Mutating a nanobody against the UPF0125 protein DCS88_10350

The target is the UPF0125 protein DCS88_10350 from Alphaproteobacteria, or possibly one domain of it.

Target sequence: MKVSVAYAEPKKQMVLDVDVDEGASAVVAIERSGILARIPQINLAESKIGIFGKLIKPEQVLSPGDRLEIYRPALGKPPKKDRAAKEVAAEE

Starting nanobody, numbered sequentially along the chain: QVQLVESGGGLVRPGGSLRLSCAASGSISRILVMGWYRQAPGKQRELVARIGSGGITNYADSVKGRFTISRDNAKNAVYLQMNSLKPEDTAVYYCNAQTYPGGFASYWGQGTQVTVSS

Folding the sequences together gives this model.
Amino acid sequence: MKVSVAYAEPKKQMVLDVDVDEGASAVVAIERSGILARIPQINLAESKIGIFGKLIKPEQVLSPGDRLEIYRPALGKPPKKDRAAKEVAAEE
Amino acid sequence: QVQLVESGGGLVRPGGSLRLSCAASGSISRILVMGWYRQAPGKQRELVARIGSGGITNYADSVKGRFTISRDNAKNAVYLQMNSLKPEDTAVYYCNAQTYPGGFASYWGQGTQVTVSS
């Protein structure tokens, strides 16, 4: 199945398409995408991840067409327009 | 509970070669990415090279063509072959790994000194 992995930078976003087996988790998609090697500033221990602005756990099973997003740690917030959703889900 | 141990540093003349090794031990299920960073006195730590489990690499521009990163997934080890060494490569070299499960975690080695001098 086809999914994507994205990393949001201030002015642009890196998006990588990746093929994974059905039932693959978010962590598998991140590993197979190669995004951690391509973008060395990503530190997952200090980052949150989400789908459609909703924070998820690394074990979250993905669906075809899902776009997994890795958020920057410095601001601790999702892309603009999705801040309210993140705030409700994660920062408590 | 993961420990990274670097080896292979030392003193070398300009133009020489060194090979750094870093082995991960402890309770390791999955290593998502490994790499080498370096820090010279009074400078910020900077990327040298990273390698993913599938072999995708990234090199700092200053080392491209001279340094080669490789990984042995069976041994949870990463290597840095450093050729054509220059005085500006003098730094403490640190191994880094990002791991899963048990949450995402990032581990650093204690560092190994590389000195390039006549």

All structures and outcomes here are computed, so statements about binding describe predicted interface quality and have not been checked by experiment.

The first candidate carries R30Y in the binder's CDR1 and scores below the starting design, which remains the baseline (the best design so far). R30 lies against target E31 and forms a salt bridge with it. Tyrosine still touches E31 and also reaches target V27, but it has no positive charge. The extra nonpolar contact apparently cannot repay the lost ion pair.

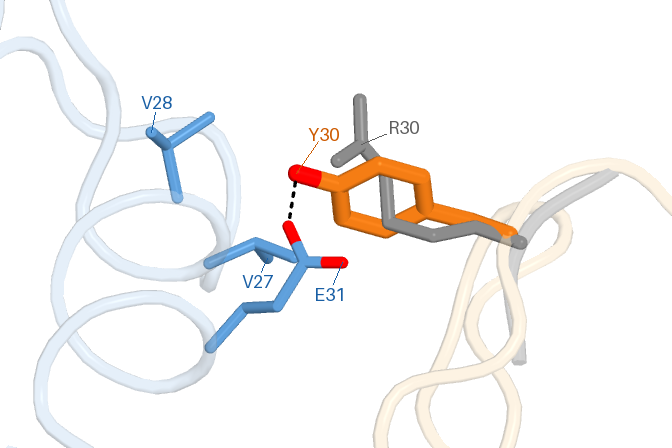
R30Y beside target V27, V28 and E31, with the old side chain in gray, the new one in orange and target residues in blue. These views use one predicted model apiece and draw its polar contacts as dashes; the text counts only contacts that most of the models share.

Two CDR2 mutations, R50K and I56T, together give a predicted gain. R50 hydrogen-bonds to the backbone of target L36, whereas the shorter lysine bonds to the backbone of target P40, a residue both side chains rest against. At binder position 56, threonine keeps the contact with target A37 and trades R38 for G34. Either change could be responsible, and both enter the baseline.

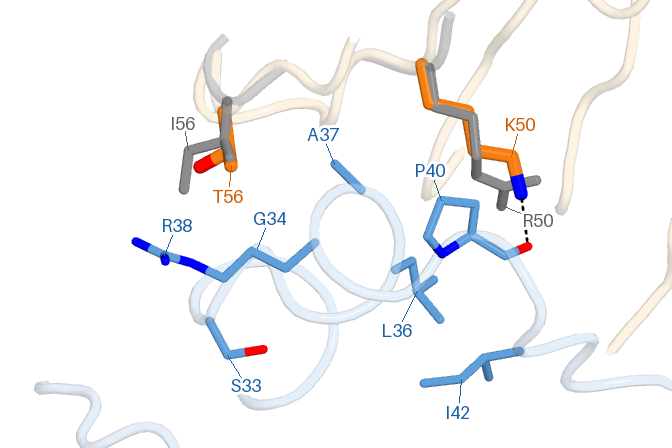
R50K and I56T with target G34, L36, A37, R38 and P40.

F104Y, in CDR3, is inferior by the score. F104 sits among target V27, L44, I49 and P58, all nonpolar. Tyrosine keeps L44 and P58 and picks up A45, but loses I49 and V27, the latter now touched by binder L32. The added hydroxyl probably fits poorly in these greasy surroundings and shifts the ring. F104 stays.

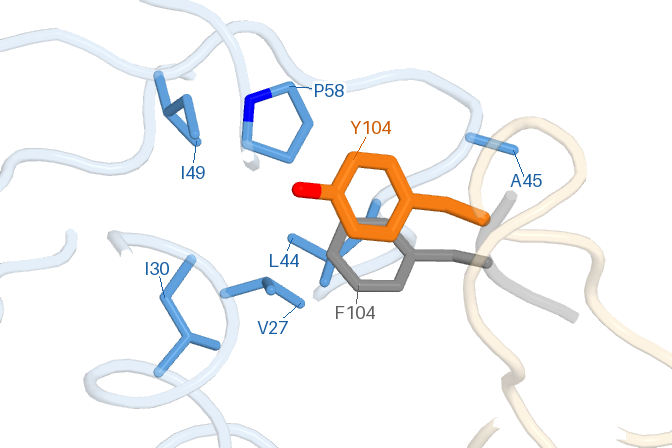
F104Y among target V27, L44, A45, I49 and P58.

G54F, in CDR2, is predicted to stabilize the complex. Glycine has no side chain and makes no lasting contact here, while phenylalanine lies against target E31 and R32. Although these helix residues are charged, their side chains have hydrocarbon stems that a ring can cover, which plausibly explains the gain. F54 joins the baseline.

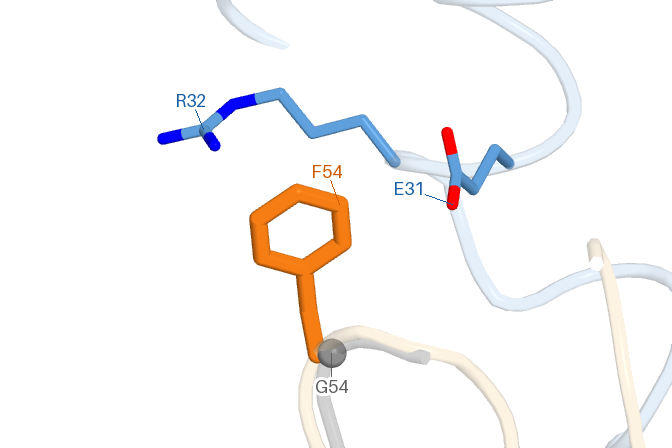
G54F next to target E31 and R32.

The candidate combining L32I in CDR1 with A105Q in CDR3 scores below the baseline and is set aside. Isoleucine touches target E31 and L36 as leucine does, and glutamine, like alanine, only grazes target A45. The visible differences lie elsewhere: binder V33 loses target A37, and binder S53 no longer nestles against target E31. Isoleucine branches closer to the backbone and may nudge its neighbours, though this pair cannot separate the two mutations.

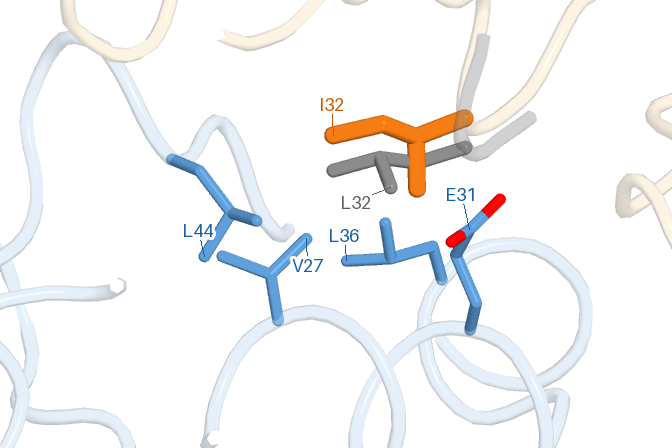
L32I with target V27, E31, L36 and L44.

F104K is predicted to be severely damaging and is discarded. The baseline ring contacts target V27, L44 and P58, but the lysine candidate cannot be placed reliably on the target, so its contacts are unknown. A likely cause is the cost of taking a charge out of water and putting it in a nonpolar site.

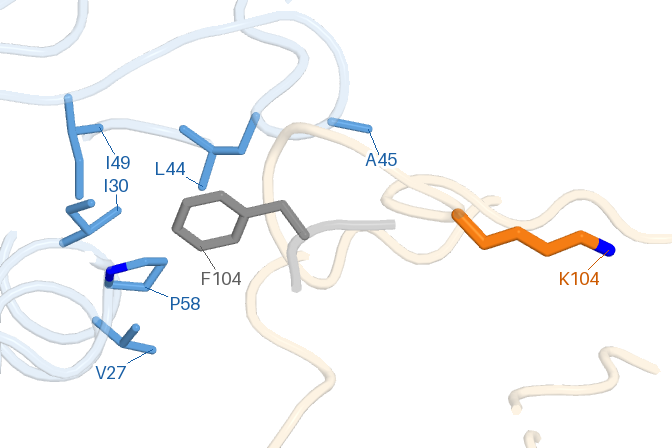
F104K, laid onto the earlier design's pose, with target V27, L44, A45, I49 and P58.

R30H together with L32I brings a predicted loss, and neither is kept. Histidine hydrogen-bonds to target E31, but it is usually neutral and the salt bridge is gone, as with tyrosine. I32 again keeps leucine's partners, and again binder V33 loses target A37 while binder S53 loses its packing against E31. The repeated pattern points to L32I as the source of that disturbance, without showing how much of the loss each mutation causes.

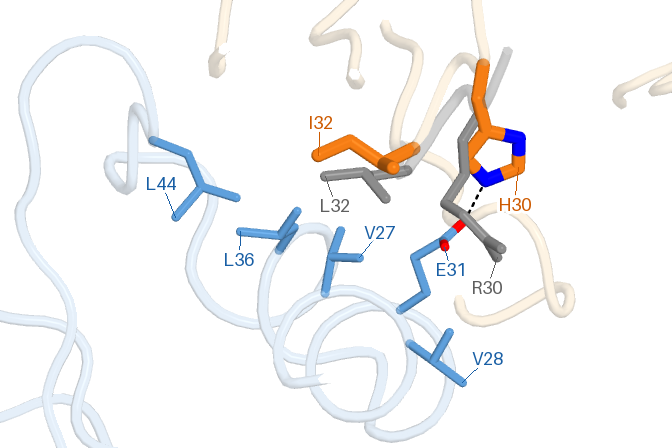
R30H and L32I with target V27, V28, E31, L36 and L44.

The CDR3 pair Q98D and Y100K scores far below the baseline and is dropped. Q98 hydrogen-bonds to the backbone of target I42 and L44, while Y100 covers target V27, P58 and E59 and hydrogen-bonds to E59. With both replaced, no trustworthy binding arrangement emerges. Aspartate is shorter than glutamine and lacks its amide donor, and lysine lacks a flat ring, so either could be to blame.

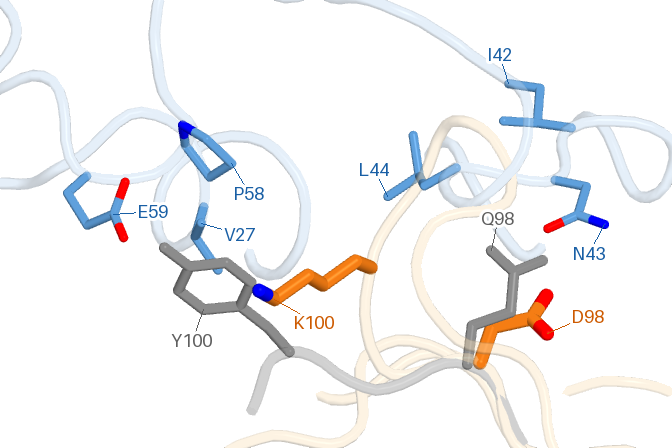
Q98D and Y100K, laid onto the earlier design's pose, with target V27, I42, N43, L44, P58 and E59.

G52P, in CDR2, is predicted to destabilize the complex greatly. G52 only brushes target A37, so its contacts do not explain why the proline candidate has no dependable placement. Proline restricts the backbone and removes an amide hydrogen, which may distort the loop carrying binder S53 and F54. The baseline keeps glycine.

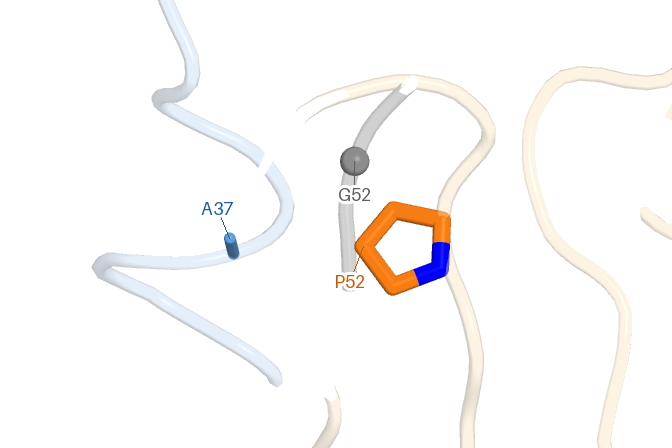
G52P near target A37.

N58W in CDR2, paired with Q98N in CDR3, is inferior by the score. Binder N58 hydrogen-bonds to the backbone of target A37 and R38, and tryptophan exchanges those bonds for contact with target P40. Asparagine at binder position 98, one carbon shorter than glutamine, loses the bonds to target I42 and L44. Binder L32 gains target V27, but two backbone anchors have gone at once, which probably matters more. Neither mutation is retained.

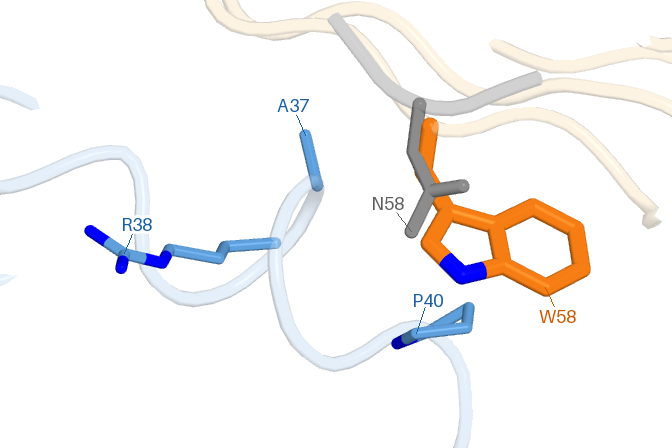
N58W with target A37, R38 and P40.

F104W scores below the baseline. Tryptophan keeps target V27, L44 and P58 and adds I30 and A45, so the contacts alone do not account for the loss. Taken with tyrosine and lysine, it suggests a site that suits a purely nonpolar ring of phenylalanine's size, with extra bulk or polarity carrying a cost. F104 is kept.

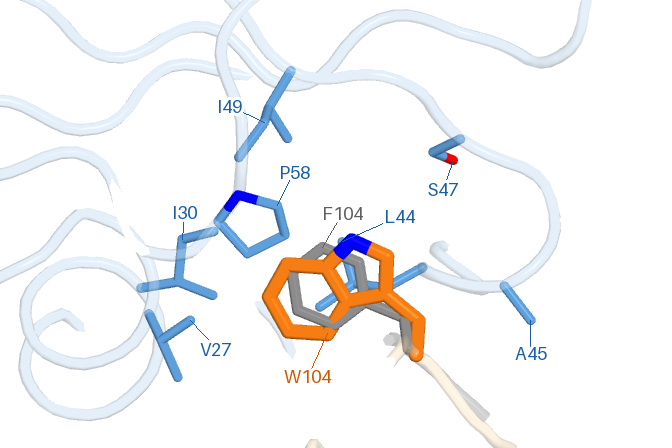
F104W among target V27, I30, L44, A45, S47, I49 and P58.

With L32F, the predicted loss is large. Leucine touches target E31 and L36, and phenylalanine extends this to V27, I30 and L44. Touching more residues need not mean fitting better: the ring may crowd a space next to binder F104, which also uses V27 and L44. Along with the isoleucine candidates, this hints that the position is sensitive to shape. Leucine remains.

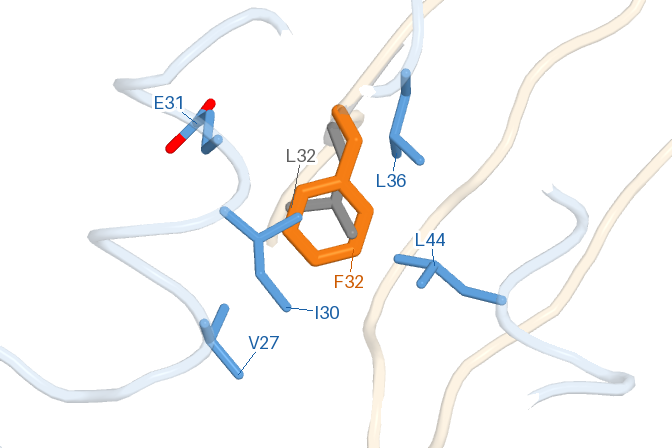
L32F with target V27, I30, E31, L36 and L44.

N58I is predicted to be damaging and is not adopted. The isoleucine side chain cannot form the hydrogen bonds that asparagine makes to the backbone of target A37 and R38, and it only skims those residues and P40. Because this mutation stands alone, it supports the inference that the amide matters, consistent with the earlier tryptophan candidate.

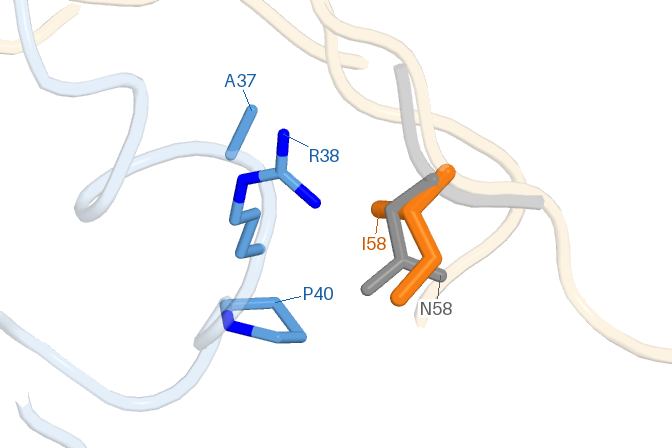
N58I with target A37, R38 and P40.

S53Y, in CDR2, also gives a predicted loss, leaving the baseline unchanged. Serine both touches target E31 and hydrogen-bonds to it, while tyrosine keeps only the touch. Both have a hydroxyl, but tyrosine holds it much farther from the backbone, probably beyond where the carboxylate can use it.

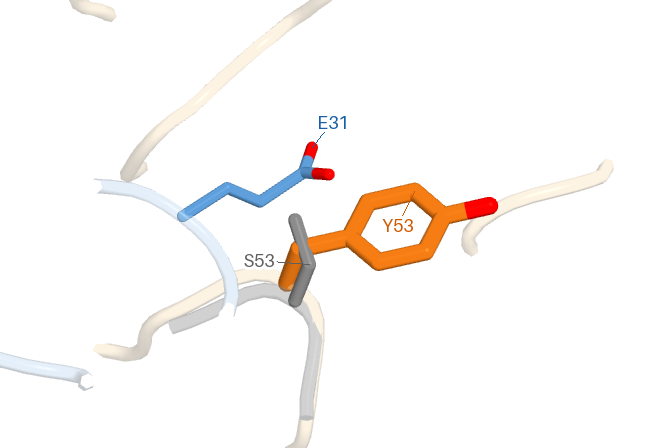
S53Y beside target E31.

Y100F is predicted to be tolerated, scoring about level with the baseline. Phenylalanine preserves the contacts with target V27, P58 and E59 and gives up only the hydrogen bond to E59. The ring therefore seems to do most of the work, and the bond may add little, perhaps because water can replace it. Without a gain, Y100 stays.

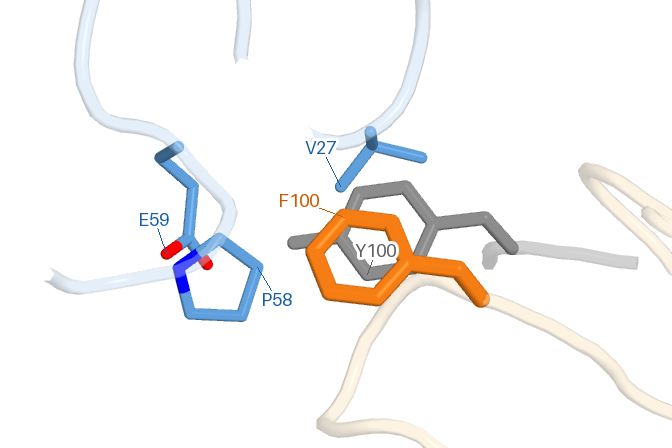
Y100F with target V27, P58 and E59.

A105S leaves the score essentially unchanged and is not carried forward. Alanine and serine both make only glancing contact with target A45. This position appears to lie at the rim of the interface, where a small hydroxyl finds no new partner and disturbs little.

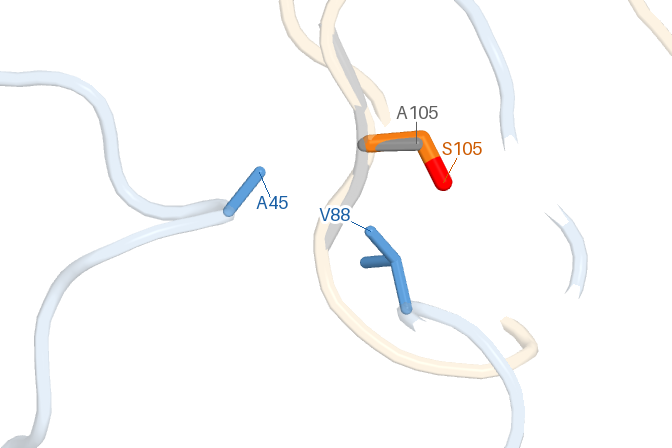
A105S, with the old binder laid onto the new pose, near target A45 and V88.

P101S, in CDR3, is superior by the score and enters the baseline. Neither proline nor serine holds a lasting contact with the target, so contacts do not explain the gain. Serine may let the loop settle more comfortably around binder Y100 and F104, but that is conjecture.

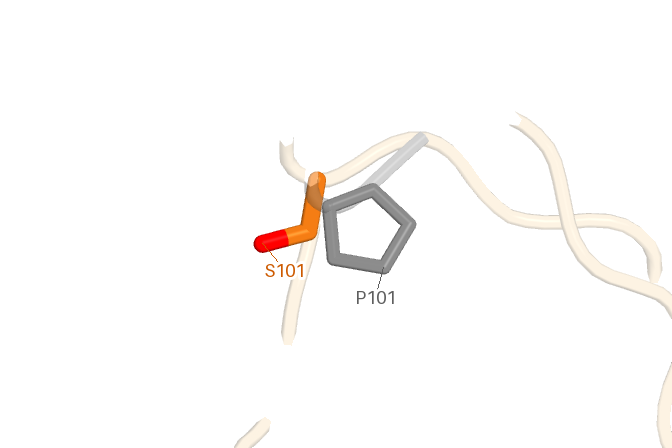
P101S, with no target residue close enough to be drawn.

The best design overall carries R50K, I56T, G54F and P101S. It scores far above the starting nanobody, and its interface is modelled with confidence.

Final sequence: QVQLVESGGGLVRPGGSLRLSCAASGSISRILVMGWYRQAPGKQRELVAKIGSFGTTNYADSVKGRFTISRDNAKNAVYLQMNSLKPEDTAVYYCNAQTYSGGFASYWGQGTQVTVSS

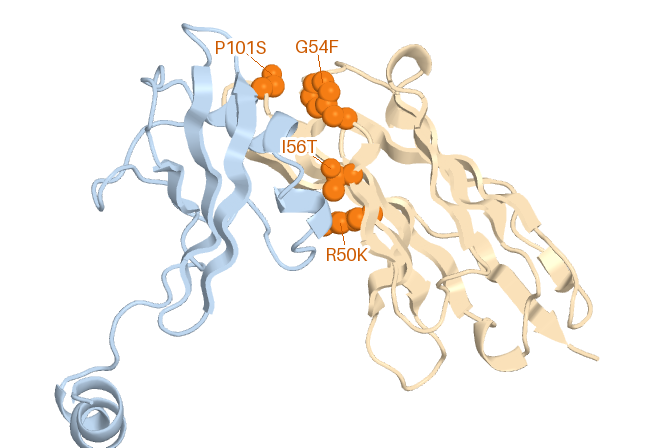
The final complex, with the target in pale blue, the binder in pale orange and side chains that differ from the start as orange spheres.

The predictions favor a binder that surrounds target E31 with complementary chemistry: arginine at binder position 30 for a salt bridge, a small hydroxyl at 53 for a hydrogen bond, and phenylalanine at 54 across E31 and R32. For the nonpolar patch around target V27, L44 and P58, they favor phenylalanine at binder position 104 and either tyrosine or phenylalanine at 100. Binder L32 and V33 cover target L36, and framework L47 meets target P40.

The target's exposed backbone appears to want polar side chains of the right reach: binder N58 for target A37 and R38, and binder Q98 for target I42 and L44, although Q98 is only ever changed alongside another residue. Binder K50, bonding to target P40, and T56 are favored as a pair. Serine is preferred to proline at binder position 101, while 105 accepts alanine or serine.

The predictions argue against proline at binder position 52, a ring and possibly isoleucine at 32, a charge or a larger ring at 104, and trading the polar contacts at 30, 53 or 58 for bulk. Added size is favored where a side chain was missing, at 54, but not where the interface already seems well filled.